Q: The target is an F-box protein from Legionella: MSFYTLPEETLLGIFKLLNTKTLARTAQTCHFFNRLANDKTLDLAKGKQARLKNQLRGDLMVAARHNDLDTVKTILAKDIIDPTDASTSIVGKTPLHAALEGRAYKTAAYLWRNYSFDPNLKDYYQSSPISILQERSRKMGLTPKERKQIESLLTLMTENQAGCHKCIVS

The starting design is a 63-residue minibinder: SEEEKFALYMFVHANSRKFVKKAAEAGMSKEKLKKLASGMEEQLEKLSKYVKGEISLEELKKV

The predicted pose of the binder on its target:
Amino acid sequence: MSFYTLPEETLLGIFKLLNTKTLARTAQTCHFFNRLANDKTLDLAKGKQARLKNQLRGDLMVAARHNDLDTVKTILAKDIIDPTDASTSIVGKTPLHAALEGRAYKTAAYLWRNYSFDPNLKDYYQSSPISILQERSRKMGLTPKERKQIESLLTLMTENQAGCHKCIVS
Amino acid sequence: SEEEKFALYMFVHANSRKFVKKAAEAGMSKEKLKKLASGMEEQLEKLSKYVKGEISLEELKKV
Repeated sequence: MSFYTLPEETLLGIFKLLNTKTLARTAQTCHFFNRLANDKTLDLAKGKQARLKNQLRGDLMVAARHNDLDTVKTILAKDIIDPTDASTSIVGKTPLHAALEGRAYKTAAYLWRNYSFDPNLKDYYQSSPISILQERSRKMGLTPKERKQIESLLTLMTENQAGCHKCIVS
Repeated sequence: SEEEKFALYMFVHANSRKFVKKAAEAGMSKEKLKKLASGMEEQLEKLSKYVKGEISLEELKKV
């Protein structure tokens, strides 16, 4: 049994129910950092590029949620982040999920038109871009403007469910 | 070091994601899953501040 196989499973078990005390204790242990020095995670974490990607991913999610389209465009223009990649969220969300949750319909439309999001991609709460819109459309108190924005996005997403990177003129 | 702190952050983030995904696959209710994920996000936020130097290790230890 390799050292990486056994310690990784043990570490996963310890960190699955993490709290602040456990995190602080883990940060103090030299043995843990020695193991990280030999781990793929440390290799991937090296350098300014990895830290920049992490910062920009966080900024992108916040900007999308707040309908800050100028910031979203600026971040994505750097061409170092794939906004369709849900693996960077612990709850399986993309910036499209965040935009829709924040009622950022202009930003959601931009993201949908410019990137190949899966409109049925469920986050870990079982919410997809389409289901967020459908659930909201059933709520009382929507303005006519918001209702039209939701209907327009639903039509757009259901008409173009085929992958955008493989869009075929038919 | 700064690299080791960020590696710790990435490790905790990756394991939090795996744990939340497995809990969802095991059928944890949406309410319980939201509580679990919110708690992990709060811990990750504290860890991020520690990595950036905004809080100390002692501040990270606080409940």

How does it sit on the target?

A: It has no reliable placement. All structures and effects on binding here are computed, so they are plausible estimates rather than measurements.

Q: What does E3D+F19Y do to the binder?

A: Neither Glu3 nor Phe19, both in helix 1, has contacts to go by. The pair is predicted to strengthen binding and gives the new working design. Asp3 forms a salt bridge with target Arg51, and Tyr19 meets target Leu12. Either could help anchor the helix.

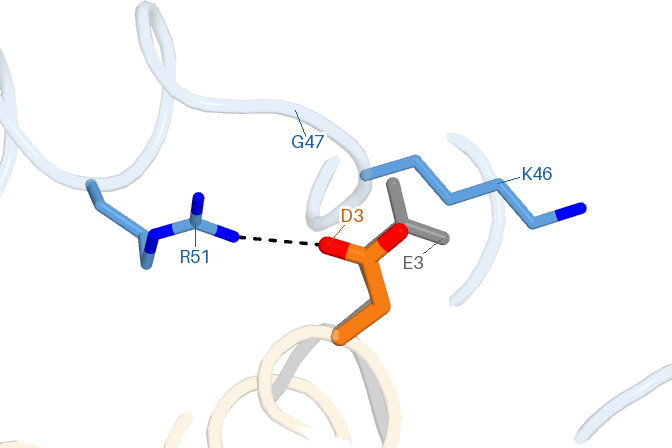
E3D, old side chain gray and new orange, with target Lys46, Gly47 and Arg51 in blue. The close-ups each come from a single predicted structure, whose polar contacts are dashed; the description keeps to bonds found in a majority of the models.

Q: From there, what about F6W+L33F?

A: Phe6 nestles against target Ala45, Ala50, Arg51 and Asn54, and Leu33, in helix 2, against target Tyr125. The mutations are expected to hurt badly and are dropped. The placement becomes uncertain, perhaps because a larger side chain cannot fit.

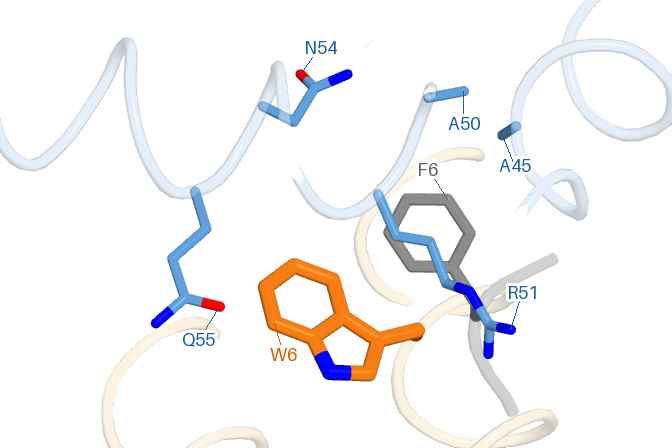
F6W with target Ala45, Ala50, Arg51 and Asn54.

Q: And A7I+F11I?

A: In helix 1, Ala7 touches target Leu42, and Phe11 target Phe3, Phe32 and Leu36. This variant is predicted to bind more weakly and is set aside. Although binder Leu47 gains target Leu23, Ile7 only grazes Leu42 and Ile11 has no stable partner, suggesting poorer hydrophobic packing.

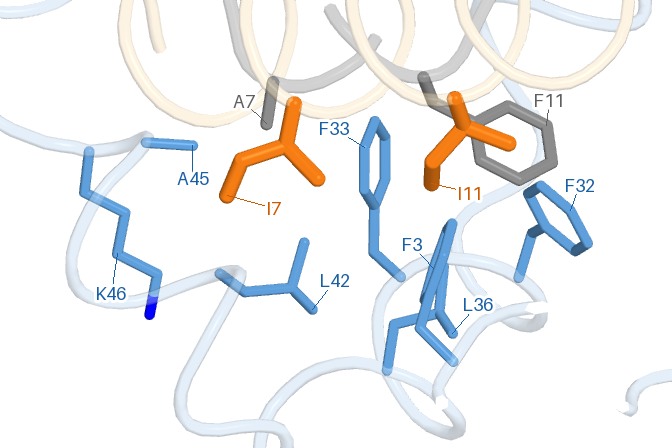
A7I+F11I with target Phe3, Phe32, Leu36 and Leu42.

Q: How does R17W+K30I fare?

A: Arg17, in helix 1, hydrogen-bonds to the target's Ser87 backbone and lies against its Ile90 and Tyr124. Lys30, in helix 2, meets target Tyr125. The pair is predicted to be very harmful and is discarded. No dependable pose remains, possibly because tryptophan cannot reproduce arginine's hydrogen bonding.

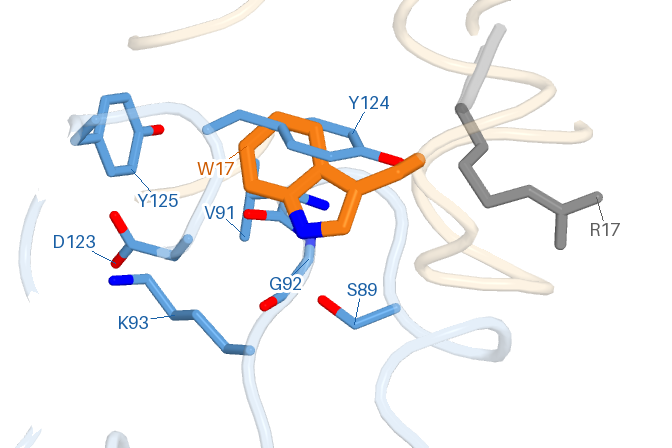
R17W with target Ser89, Tyr124 and Tyr125.

Q: What about M40E+E41D, in helix 2?

A: Met40 contacts target Phe15, and Glu41 target Ile90. Affinity is expected to fall sharply, so neither mutation stays. The binder loses its defined position; placing charge near these hydrophobic residues may be costly.

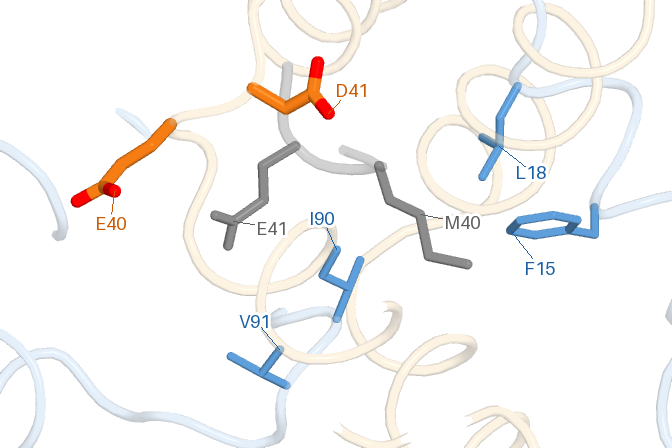
M40E+E41D with target Phe15, Leu18 and Ile90.

Q: And E2P+F6W?

A: Glu2 forms a salt bridge with target Arg51, which Phe6 also touches within its patch. The pair is predicted to weaken binding greatly and is dropped. The pose is unresolved, as in the earlier round with Trp6, though proline's removal of the salt bridge could also matter.

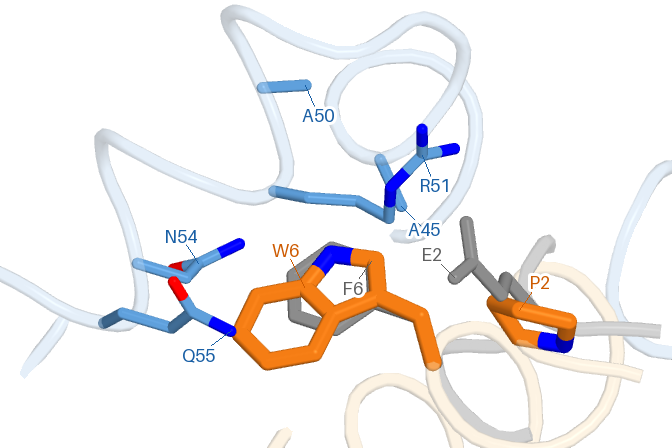
E2P+F6W with target Ala45, Arg51 and Asn54.

Q: What comes of M10L+F11I?

A: Met10 rests on target Ala45, and Phe11 on target Phe3, Phe32 and Leu36. This is predicted to be helpful and becomes the working design. Leu10 spans target Leu44 and Ala45, while Ile11 meets target Ala37. Leucine may fit better, but neither mutation appears alone, so credit cannot be assigned.

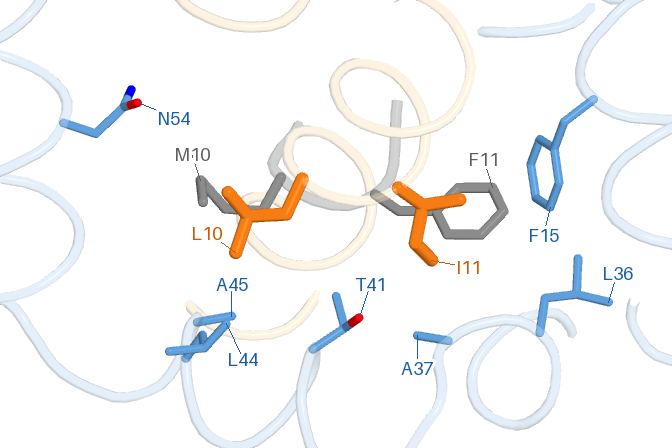
M10L+F11I with target Ala37, Leu44 and Ala45.

Q: Next, N15Q+L33M?

A: Asn15, in helix 1, touches target Phe15, and Leu33 target Tyr125. The pair is predicted to be harmless, with no clear gain, and is not kept. Gln15 loses its contact, while Met33 reaches target Tyr124 and Tyr125 and binder Tyr9 gains target Asn54. These changes may cancel.

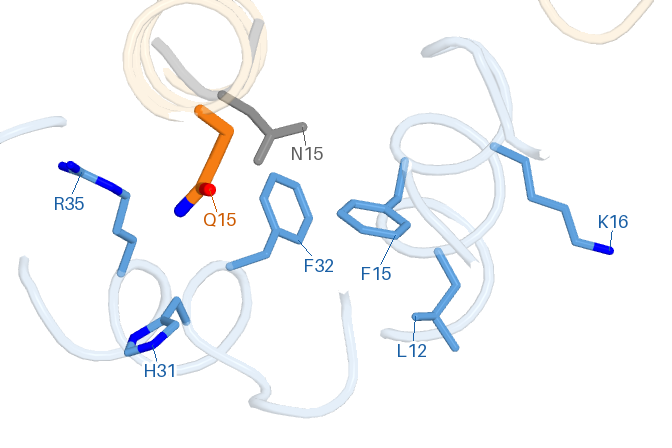
N15Q with target Leu12, Phe15 and Phe32.

Q: What of R17K+M40K+L57A?

A: Arg17 now hydrogen-bonds to the target's Tyr124 and its backbone at Ser87 and Ser89. Met40 brushes target Ile90, and Leu57, in helix 3, meets target Ala24 and Gln28. The variant is predicted to bind far more weakly and is rejected. It cannot be placed reliably, perhaps because lysine lacks arginine's broad array of hydrogen-bond donors.

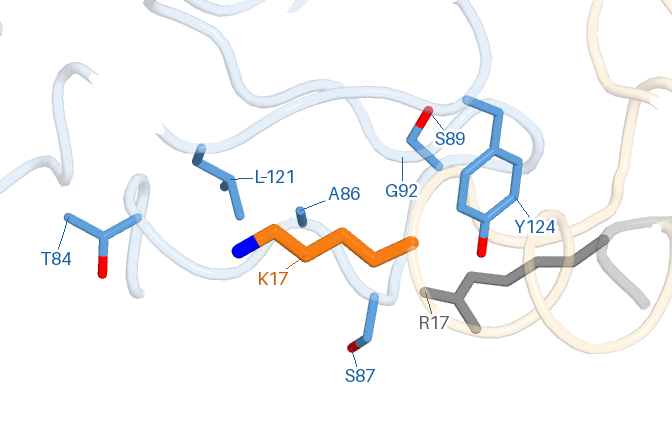
R17K with target Ser87, Ser89 and Tyr124.

Q: And L57E alone?

A: This replaces the leucine lying against target Ala24 and Gln28. It is expected to enhance affinity and joins the working design. The binder shifts and its Tyr9 gains target Asn54, but Glu57 has no consistent partner, so its contacts do not explain the gain.

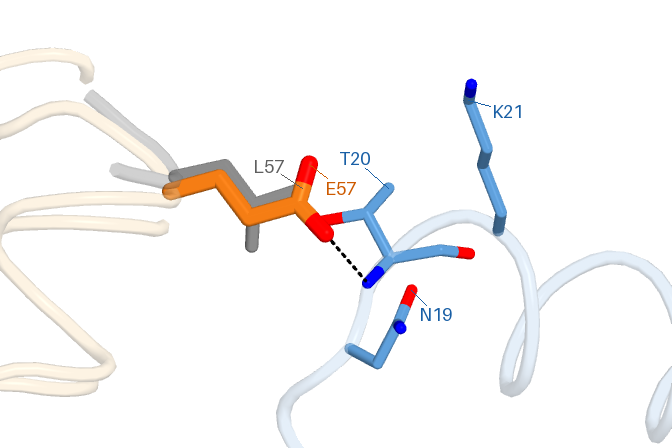
L57E with target Asn19, Thr20 and Lys21.

Q: What does A24L+K52N do?

A: Ala24, in helix 1, skims target Tyr124, and Lys52, in helix 2, hydrogen-bonds to target Gln55. The mutations are expected to reduce affinity greatly and are dropped. No clear pose emerges: leucine may crowd the tyrosine, or asparagine may be too short to keep the bond.

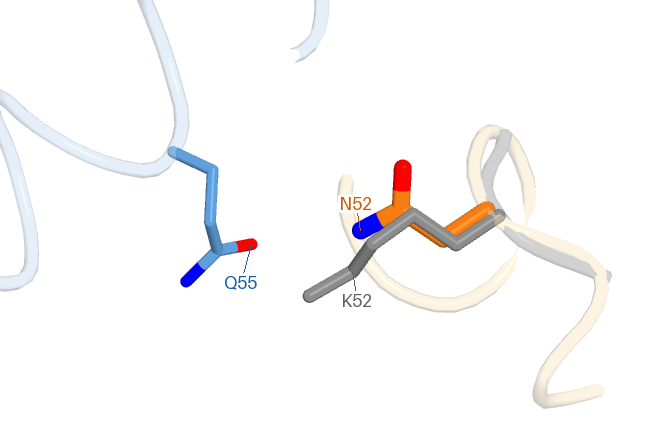
K52N with target Gln55.

Q: How about D3E+F6E+L8E?

A: Asp3 engages the target's Lys46, Gly47 backbone and Arg51. Phe6 occupies its patch nearby, and Leu8 has no regular contact. The set is predicted to be very harmful and is discarded. The placement is lost, plausibly because charges replace two hydrophobic side chains.

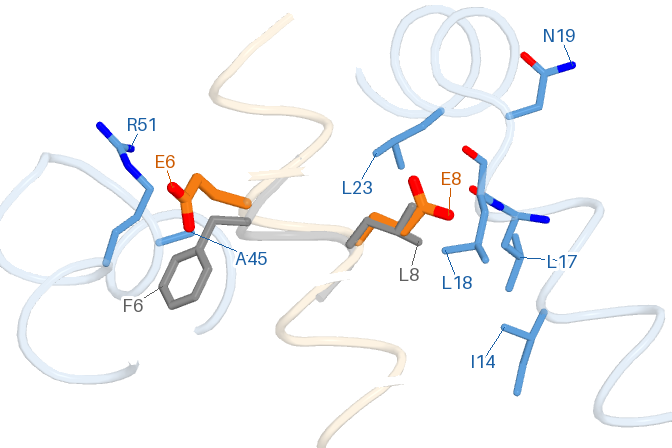
F6E+L8E with target Ile14, Ala45 and Arg51.

Q: And R17K+M28I?

A: Arg17 holds target Ser87, Ser89, Ile90 and Tyr124, while Met28, in a loop, has no lasting contact. Binding is predicted to weaken severely, so the working design stands. Again there is no trustworthy pose. Every replacement of Arg17 shares this result, which implicates its hydrogen bonds without isolating them.

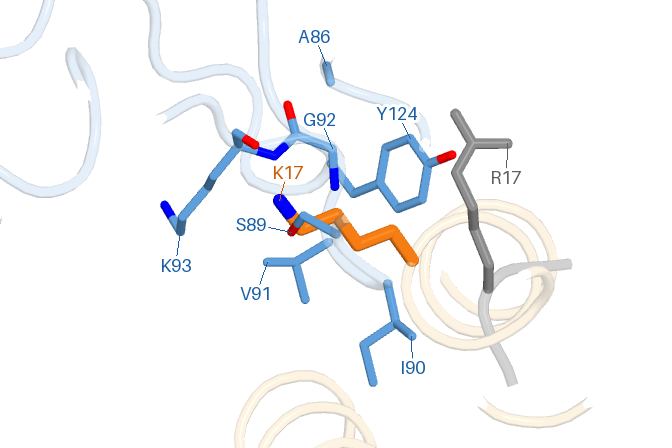
R17K with target Ser89, Ile90 and Tyr124.

Q: What happens with E57Y?

A: Glu57 has no fixed partner, yet replacing it is expected to hurt, so it stays. The binder moves, and Tyr57 only grazes target Gly13. The contacts offer no clear reason.

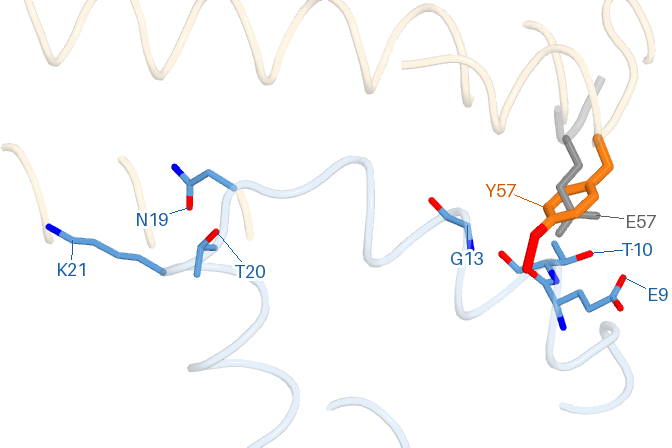
E57Y with target Glu9, Thr10 and Gly13.

Q: What about I11L+L60Q?

A: Ile11 sits against target Phe33 and Ala37, while Leu60, in helix 3, makes no sustained contact. The pair is predicted to be harmful and is not kept. Leu11 meets target Leu36 in a shifted pose, and binder Glu2 and Tyr9 lose their packing against target Arg51 and Asn54, respectively. Leucine's different branching may displace helix 1.

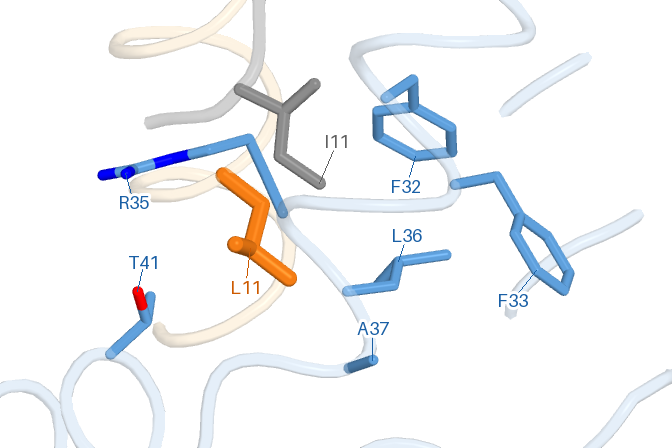
I11L with target Phe33, Leu36 and Ala37.

Q: And E2Q+A24S+M40F?

A: Glu2 has its salt bridge to target Arg51, while Ala24 and Met40 lightly touch target Tyr124 and Ile90, respectively. This variant is predicted to bind more tightly and becomes the working design. Gln2 hydrogen-bonds to Arg51, Ser24 bonds to the target's Tyr124 backbone and Gln126, and Phe40 lies against target Leu18. Binder Ile11 and Asn15 gain target Phe3 and Phe32, though binder Tyr9 and Ser16 lose contacts. The new hydroxyl and aromatic ring may both contribute.

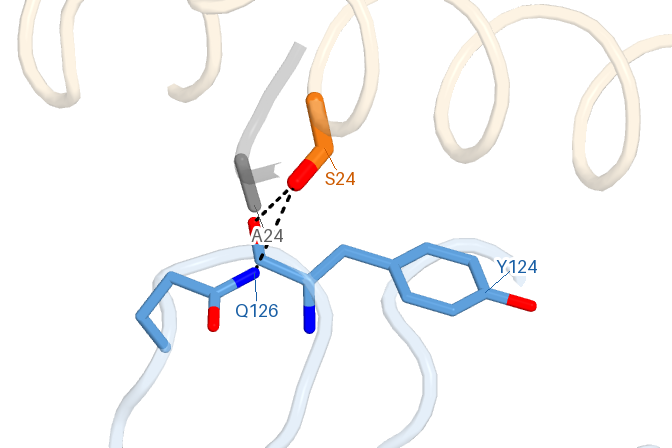
A24S with target Tyr124 and Gln126.

Q: What does A7I do by itself?

A: Ala7 now touches target Phe3. The mutation is predicted to weaken binding and is dropped. Ile7 finds no stable partner, and the binder shifts, losing the hydrogen bonds from its Gln2 and Asp3 to target Arg51 and Gly47. Both rounds with Ile7 suggest little room here.

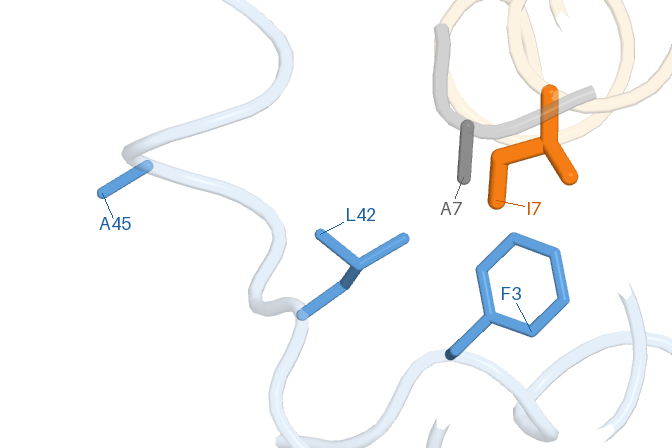
A7I with target Phe3, Leu42 and Ala45.

Q: And Q43I+Y50T, in helix 2?

A: Gln43 hydrogen-bonds to the target's Leu17 backbone and touches its Leu18, while Tyr50 brushes target Thr10. The pair is expected to reduce affinity and is set aside. Ile43 meets target Phe15 in an altered pose. Despite gains elsewhere, binder Gln2 and Glu4 lose hydrogen bonds, and binder Leu8 leaves target Ile14. Isoleucine's inability to replace the glutamine hydrogen bond may contribute.

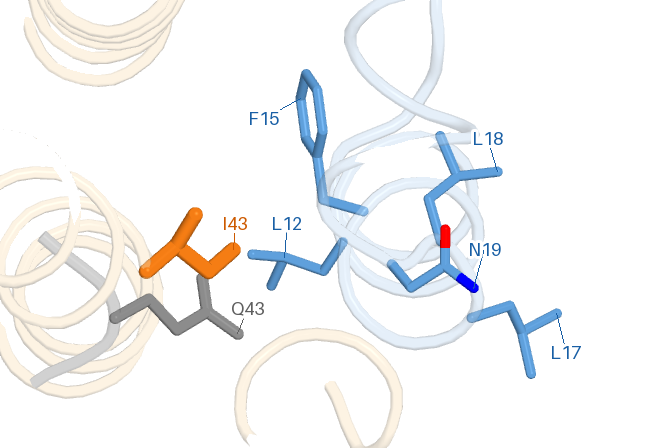
Q43I with target Phe15, Leu17 and Leu18.

Q: Which design is best overall?

A: The one carrying E2Q+E3D+M10L+F11I+F19Y+A24S+M40F+L57E: SQDEKFALYLIVHANSRKYVKKASEAGMSKEKLKKLASGFEEQLEKLSKYVKGEISEEELKKV

It has a confidently modelled interface and is predicted to bind far more tightly than the start.

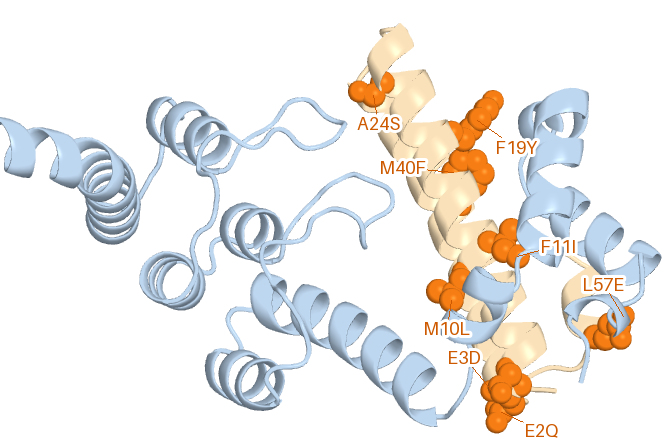
The final complex, target pale blue and binder pale orange, with side chains that differ from the start as orange spheres.

Q: What does this target want from a binder?

A: The predictions favor an interface led by helix 1. Polar Gln2 and acidic Asp3 engage target Arg51, and Phe6 and Leu10 cover the patch around target Ala45. Small Ala7 and hydrophobic Ile11 meet target Phe3. Farther along, Arg17 and the small, polar Ser24 hydrogen-bond to the target's loops around Ser87 and Tyr124.

In helix 2, they favor hydrophobic Leu33 and Phe40 against target Tyr125 and Leu18, with Gln43 and Lys52 hydrogen-bonding to target Leu17 and Gln55. In helix 3, they prefer glutamate at 57 to leucine or tyrosine; in the final model it bonds to target Thr10.

The clearest mutations to avoid are A7I and E57Y, each seen alone. Evidence from combined mutations also argues against replacing Phe6 or Arg17, putting charge at 40, or placing leucine at 24.